The target is a bacterial Pleckstrin homology domain-containing protein from Turicibacter, possibly a single domain of it. The site centres on its N-terminal stretch, which includes a short helix and a strand, together with neighbouring loops.

Target sequence: MSFMQKLSGNSVEIHPDKVDEKFKRILTSDEEIKFAFKSFRDYIVLTNKRLILSDVQGVTGSKVEYVNIPYHKISCFSLEAAGTVDLDVDFKIWVSGYGVIEKTIARGVNVTEVSKILAAYIC

Starting minibinder, 66 residues: PEFSDDEIEEAVRYFKENFDIEIDDEDAWVRFYLNDPDDEDKENSGTYELYYKDGEPRIRKIADAQ

Predicted starting complex, target first:
Amino acid sequence: MSFMQKLSGNSVEIHPDKVDEKFKRILTSDEEIKFAFKSFRDYIVLTNKRLILSDVQGVTGSKVEYVNIPYHKISCFSLEAAGTVDLDVDFKIWVSGYGVIEKTIARGVNVTEVSKILAAYIC
Amino acid sequence: PEFSDDEIEEAVRYFKENFDIEIDDEDAWVRFYLNDPDDEDKENSGTYELYYKDGEPRIRKIADAQ
């Protein structure tokens, strides 16, 4: 079985330094990335200030939308493992004034760490 | 588990082509999950890290399957 056949899920955790330079330009001078997660071209980033979701649009990726979610606007969050196999985890957040955001993150990523970061900044 | 040079090169190409991630310095890594259905005891399934050291890419296992 080849490497690609064994790879589970379509998203991965990356070193914060490998986050796209365009993404880094929207960070403030005292902002630090605590966790970075990439699903093909889209990012889920937890900083010491906010949750940032990027949505890369178009065939060439020429448009990028950044959804900035201050931690104090998150009413609750959930992390749910899908099914009975080691697959992606469903991540939901309820954002005051916006609605519910649902994302899929890879099971092999440290879900416990993501939960602890959110708890530390929200609660 | 050990990965051949060809498997490591396949992994590097995969992450560059599909995720636009280059593993080209020692502050670069990507962590991913491998599921090996032929491994009944799940000895080779788990979380792995592709990283860069001593001028070359490498893969190591960082967590067992849950």

All structures and binding effects here are computed, and confirming them would take experiments. Every substitution is made in the binder, and each design is compared with its parent, the best design so far.

Design 1 changes Trp29 to Asn, and predicted binding suffers badly. In the parent, this loop tryptophan lies against target Glu13, Ile14 and His15 and shares a backbone hydrogen bond with the histidine. The variant cannot be placed reliably on the target. A small polar amide probably cannot replace the broad surface of the indole ring.

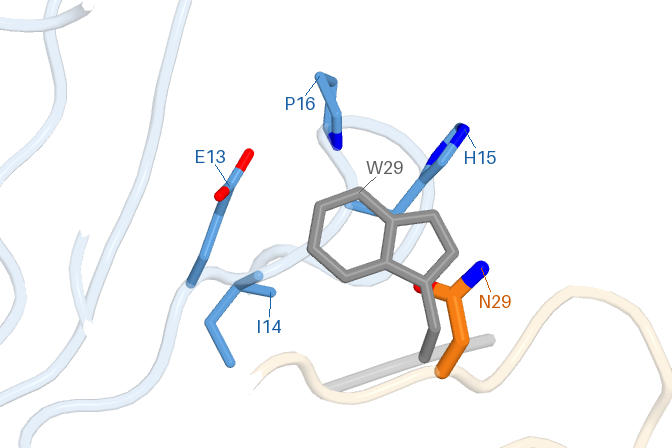
Trp29 to Asn near target Glu13, Ile14 and His15, with the old side chain gray, the new one orange and target residues blue. These views use one predicted model apiece and draw its polar contacts as dashes; only those that persist from model to model count as bonds in the text.

When Arg31 to Tyr, Tyr33 to Asn and Gln66 to Lys enter the parent in design 2, modelled binding is weakened. On the parent's first strand, Arg31 forms a salt bridge with target Glu13 and Tyr33 rests on target Ser8, while the terminal Gln66 only grazes target Arg107. No dependable complex emerges, and the three effects cannot be separated.

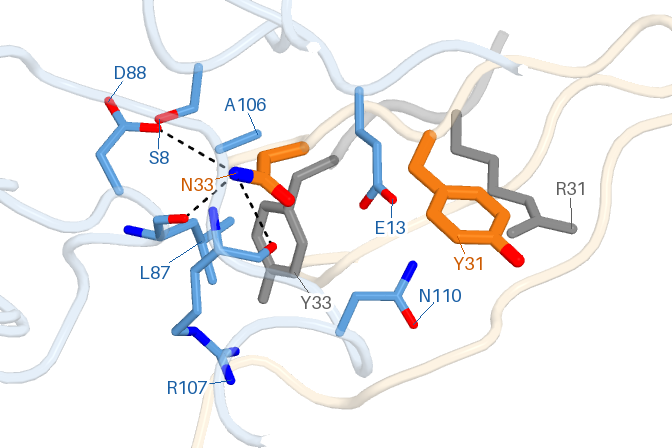
Tyr33 to Asn and Arg31 to Tyr, with target Ser8, Glu13, Leu87 and Arg107.

In design 3, Tyr33 to Phe makes for an essentially unchanged binder in the prediction. The backbone hydrogen bond to target Ser8 survives, while packing shifts from that serine to target Arg107. The hydroxyl appears dispensable, and the parent stays.

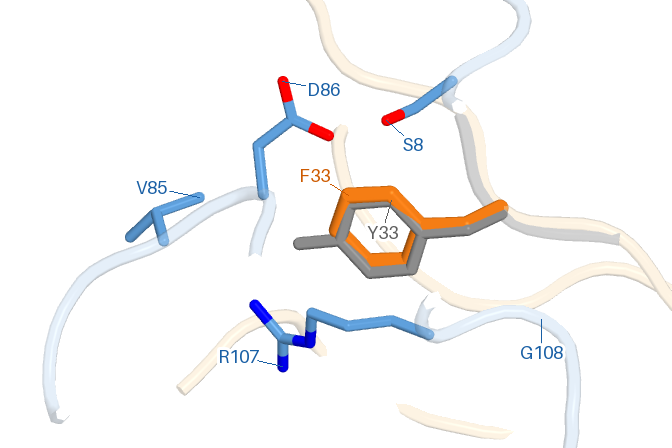
Tyr33 to Phe, with target Ser8 and Arg107.

Introducing Arg31 to Glu in design 4 sharply decreases predicted affinity. The arginine pairs with target Glu13 through both backbone and charge. Glutamate would put one negative charge beside another, a likely reason that the variant has no convincing bound arrangement.

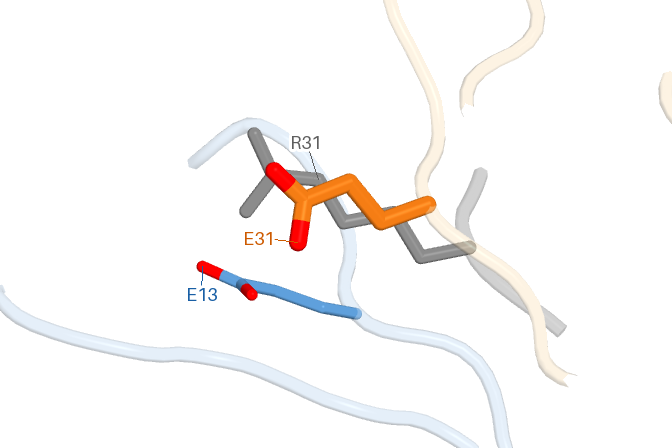
Arg31 to Glu beside target Glu13.

Phe19 to Leu, design 5, renders the binder neither more nor less potent in the model. From the first helix, the phenylalanine touches target Asn10, Val12, Lys38, Ser39 and Phe40. Leucine keeps target Val12 and Lys38, adds Ile14, and moves the backbone hydrogen bond from target Lys38 to Tyr43. These and other shifts seem to balance, and the substitution is not kept.

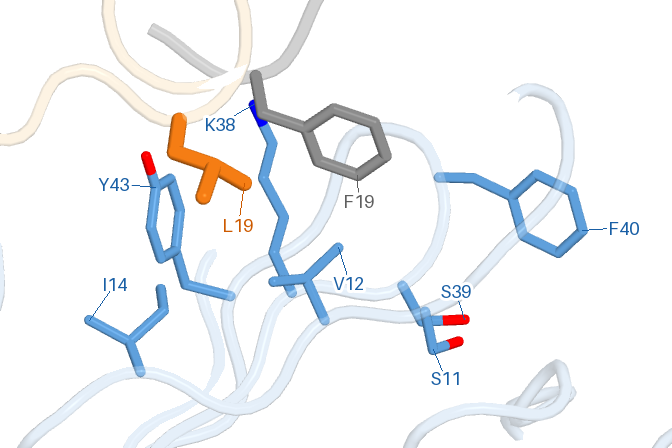
Phe19 to Leu among target Val12, Ile14, Lys38, Phe40 and Tyr43.

With Ala11 to Met in design 6, predicted binding improves. Both side chains reach from the first helix to target Phe3, so there is no new partner. The longer, flexible methionine plausibly covers the aromatic ring more fully. This design becomes the parent.

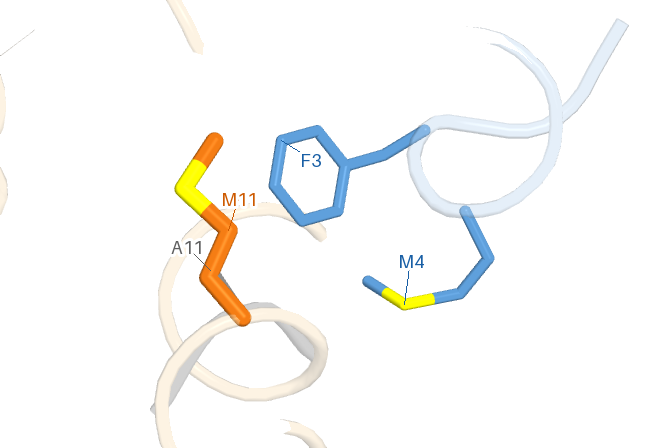
Ala11 to Met beside target Phe3 and Met4.

When design 7 introduces Arg31 to Lys, computed binding is weakened. Lysine retains the backbone hydrogen bond and packing with target Glu13 but loses the salt bridge, and new contacts elsewhere with target Phe3 and Met4 do not compensate. Positive charge alone seems insufficient; arginine's reach and broad guanidinium group may matter.

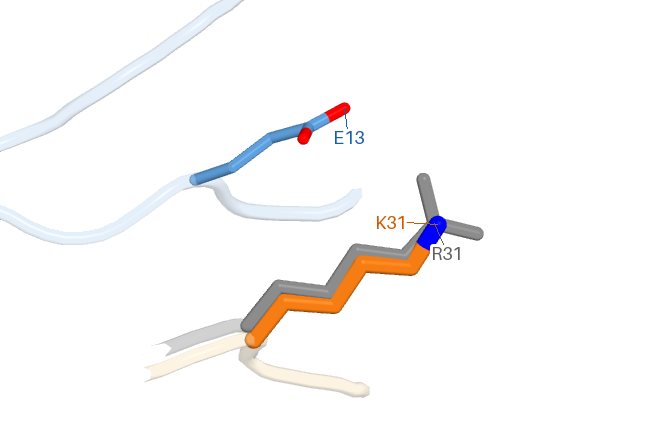
Arg31 to Lys beside target Glu13.

Design 8 combines Asp25 to Glu, Trp29 to Gln and Arg31 to His, making for a far worse predicted binder. In the parent, Asp25 forms a salt bridge with target Lys18, and the other two cover target Glu13 through His15. The variant's placement is too uncertain to read. Losing both tryptophan and arginine is a plausible cause, though no substitution is isolated.

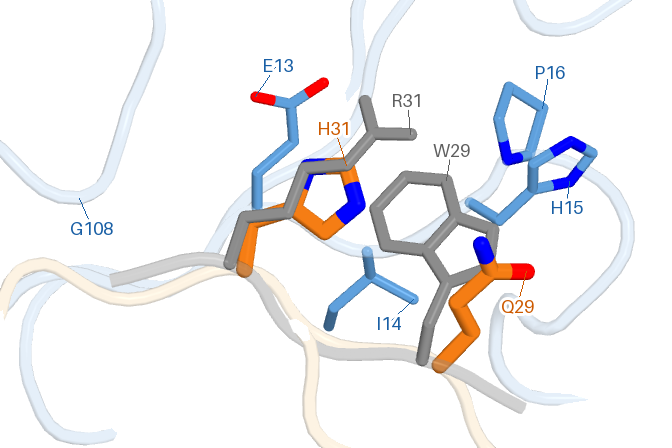
Trp29 to Gln and Arg31 to His, with target Glu13, Ile14 and His15.

Introducing Met11 to Ala, Asp27 to Ser and Trp29 to His in design 9 greatly lowers expected affinity. Ala11 still meets target Phe3, but Ser27 lacks the aspartate's backbone hydrogen bond to target His15, and His29 only skims the surface that tryptophan covers. Binder Asp24 and Asp25 also lose their salt bridges to target Lys18, suggesting that the whole loop sits less snugly.

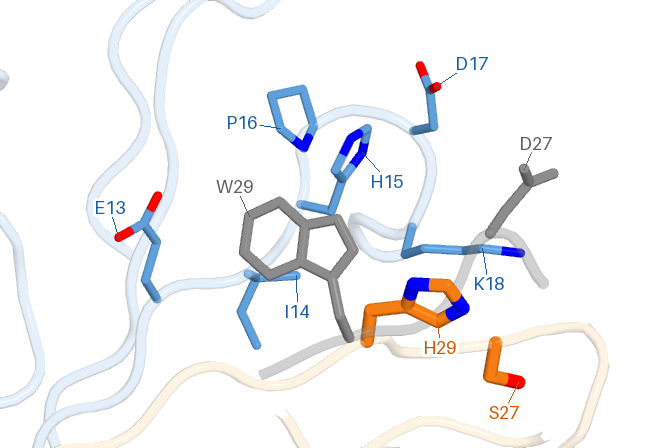
Trp29 to His and Asp27 to Ser along target Glu13 through Lys18.

Phe19 to Tyr renders design 10 a more potent binder in the prediction. The ring keeps its contacts with target Asn10, Val12, Lys38, Ser39 and Phe40, and the new hydroxyl hydrogen-bonds to the backbone of target Asn10. Adding a polar bond without sacrificing packing probably explains the gain. Tyr19 joins Met11 in the parent.

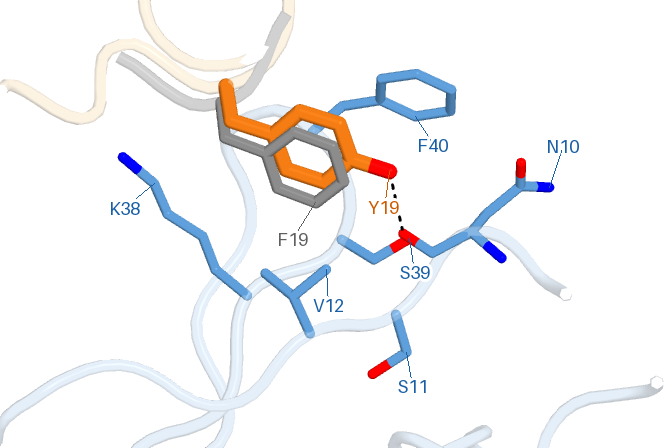
Phe19 to Tyr among target Asn10, Val12, Lys38 and Phe40.

As for Trp29 to Pro, design 11, modelled binding suffers heavily. Proline makes only glancing contact with target Glu13, and the backbone hydrogen bond to target His15 disappears, consistent with a residue that has neither a broad ring nor a backbone NH. Further away, binder Tyr14, Phe15 and Phe32 lose contact with target Phe3.

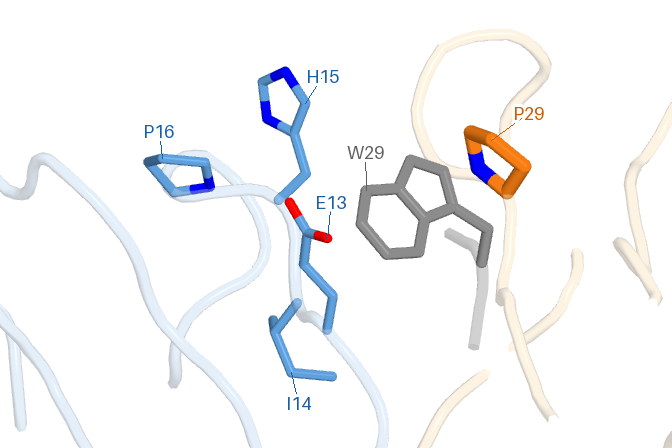
Trp29 to Pro, with target Glu13 through Pro16.

When Met11 to Ala, Ile21 to Val and Asp27 to Asn come together in design 12, predicted binding is much weakened. Alanine offers target Phe3 less surface, and valine keeps target Ile14 but loses Lys38. Asn27 removes a negative charge near target Asp17 and gains packing and a backbone hydrogen bond with target His15. Trimming two hydrophobic side chains may outweigh that apparent benefit.

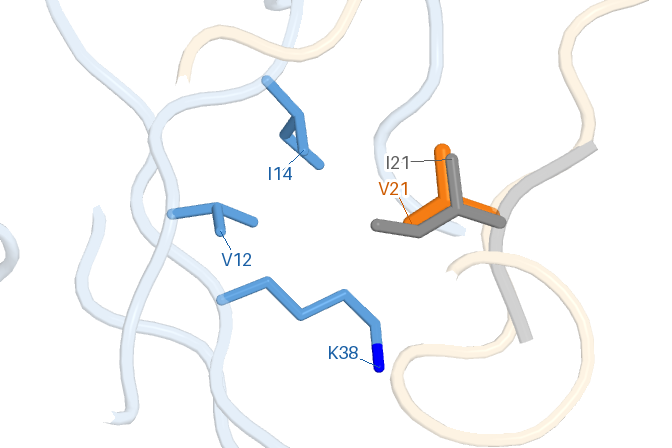
Ile21 to Val, with target Val12, Ile14 and Lys38.

In design 13, Asn18 to Leu, Tyr33 to Pro and Thr47 to Ile make for a better predicted binder. Leu18 settles against target Phe40, which asparagine hardly reaches. Pro33 keeps the backbone hydrogen bond with target Ser8, presumably through its carbonyl, and trades target Arg107 for Leu87. On the second strand, Ile47 contacts target Leu87 and Arg107, where threonine only brushes target Gly108. Binder Asp64 also gains a backbone hydrogen bond to target Arg107. Wider hydrophobic coverage may explain the improvement, and all three substitutions are carried forward with shared credit.

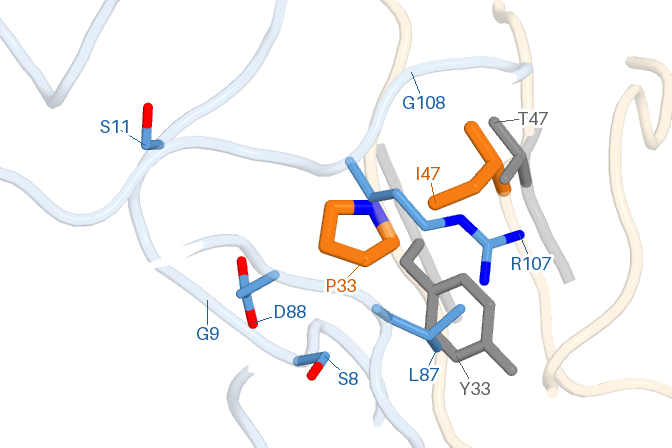
Tyr33 to Pro and Thr47 to Ile, with target Ser8, Leu87 and Arg107.

Introducing Ile47 to Ala in design 14 decreases computed affinity. Alanine gives up target Leu87 and Arg107 for faint contact with target Gly108 and Val109, and binder Asp64 loses its hydrogen bond. This single substitution suggests that the bulk of isoleucine is useful here.

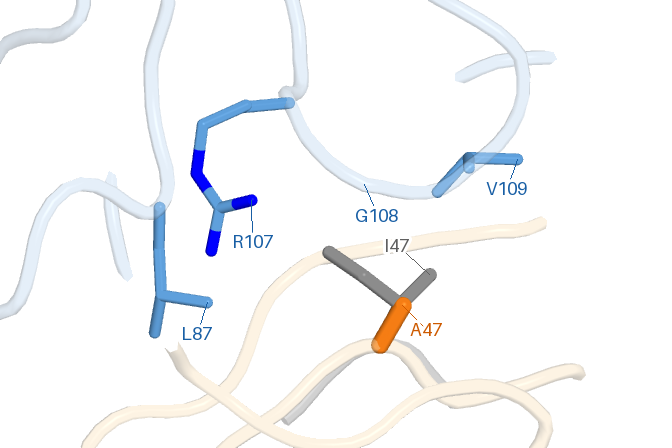
Ile47 to Ala, with target Leu87, Arg107, Gly108 and Val109.

Met11 to Val, Leu18 to Ile and Ala28 to Trp render design 15 far less potent in the model. Val11 still touches target Phe3 and Trp28 still touches target Lys18, but Ile18 nearly loses target Phe40. Binder Tyr14, Phe15 and Phe32 come away from target Phe3. Two beta-branched residues may suit the helix poorly, or the tryptophan may crowd the loop; this design cannot distinguish them.

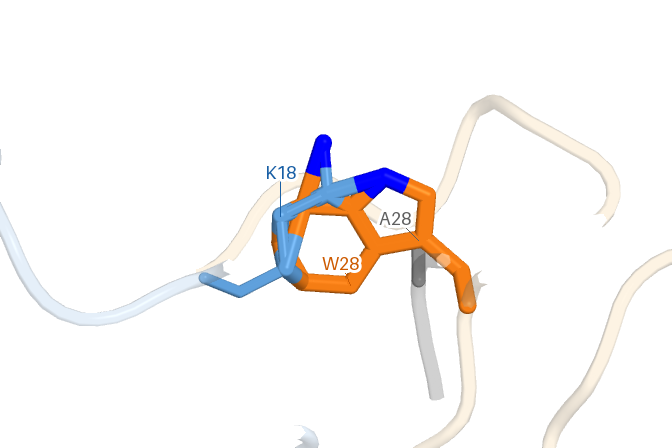
Ala28 to Trp beside target Lys18.

With Trp29 to Thr in design 16, expected binding suffers severely. Threonine scarcely reaches target Glu13, Ile14 and His15, and the backbone hydrogen bond is gone. Binder Tyr14 and Phe15 again lose target Phe3, hinting that the tryptophan helps seat distant parts of the interface.

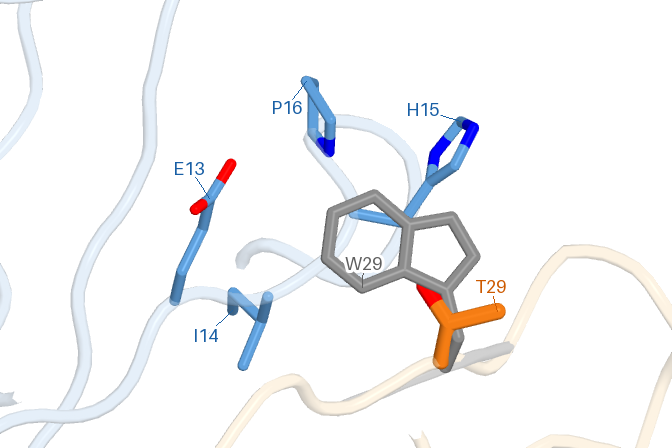
Trp29 to Thr, with target Glu13 through Pro16.

When Asp27 to His, Arg31 to Asn and Ile47 to Thr are introduced in design 17, predicted binding is greatly weakened. In this parent, Asp27 lies near target Asp17, Ile47 rests on target Leu87 and Arg107, and Arg31 holds target Glu13 by packing and backbone pairing, now without a salt bridge. The variant yields no trustworthy structure, though earlier single substitutions make positions 31 and 47 reasonable suspects.

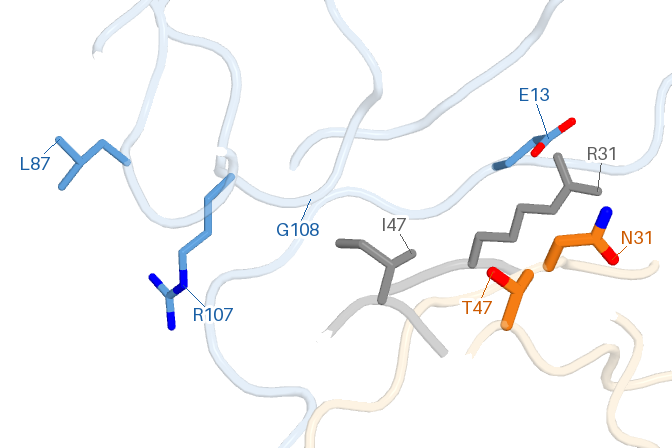
Arg31 to Asn and Ile47 to Thr, with target Glu13, Leu87 and Arg107.

In design 18, Asp27 to Ser, Trp29 to Tyr and Pro33 to Tyr make for a much worse modelled binder. Ser27 leaves only marginal contacts. Tyr29 touches target Ile14 and His15 but loses Glu13 and the backbone hydrogen bond. Tyr33 keeps target Ser8, while both it and binder Ile47 are out of contact with target Leu87. Binder Arg31 regains its salt bridge, apparently too little to offset these losses.

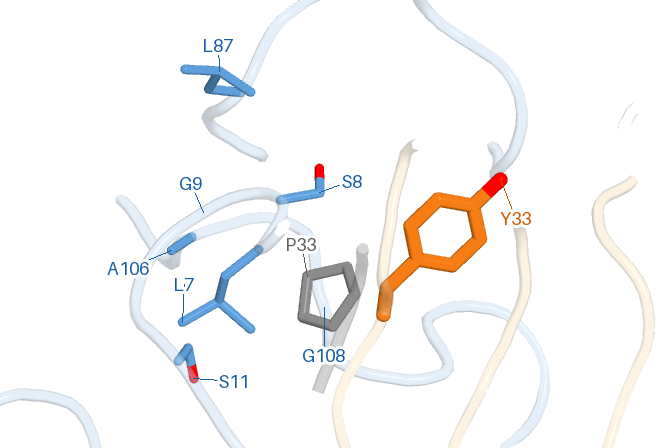
Pro33 to Tyr, with target Ser8, Leu87 and Ala106.

The best overall is design 13, predicted to bind far better than the start and modelled with a confident interface. It carries Ala11 to Met, Asn18 to Leu, Phe19 to Tyr, Tyr33 to Pro and Thr47 to Ile.

Final sequence: PEFSDDEIEEMVRYFKELYDIEIDDEDAWVRFPLNDPDDEDKENSGIYELYYKDGEPRIRKIADAQ

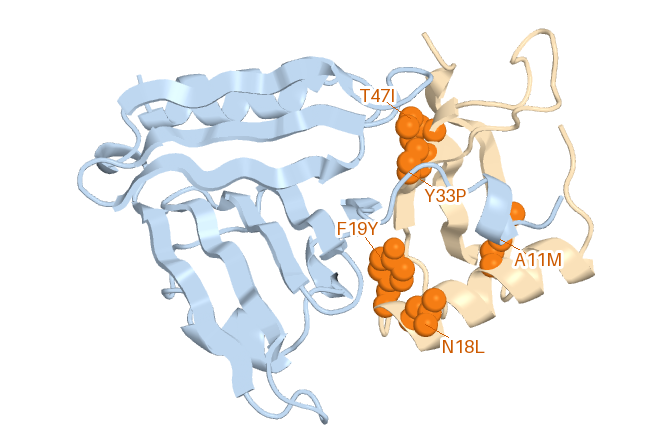
The final complex, with the target pale blue, the binder pale orange and side chains that differ from the start as orange spheres.

The predictions favor a binder that pairs its backbone with target Lys6, Ser8, Glu13 and His15 and surrounds that pairing with hydrophobic contact. Along this stretch they prefer a broad indole at binder position 29 and arginine at 31, facing target Glu13. Every design that replaces either fares worse. On the binder's helix they favor methionine at 11 against target Phe3, and tyrosine at 19, which both packs and hydrogen-bonds to target Asn10. Isoleucine at binder position 47 extends the interface to target Leu87 and Arg107, with binder Leu18 and Pro33 supported only as part of the same set.

The predictions argue against smaller side chains at 29, an acid or even lysine at 31, and alanine at 47. Shortening binder Met11 or Ile21 and enlarging Ala28 also look risky, although those changes appear only in combinations. The favored substitutions add hydrophobic surface or a hydrogen bond while leaving the backbone pairing intact.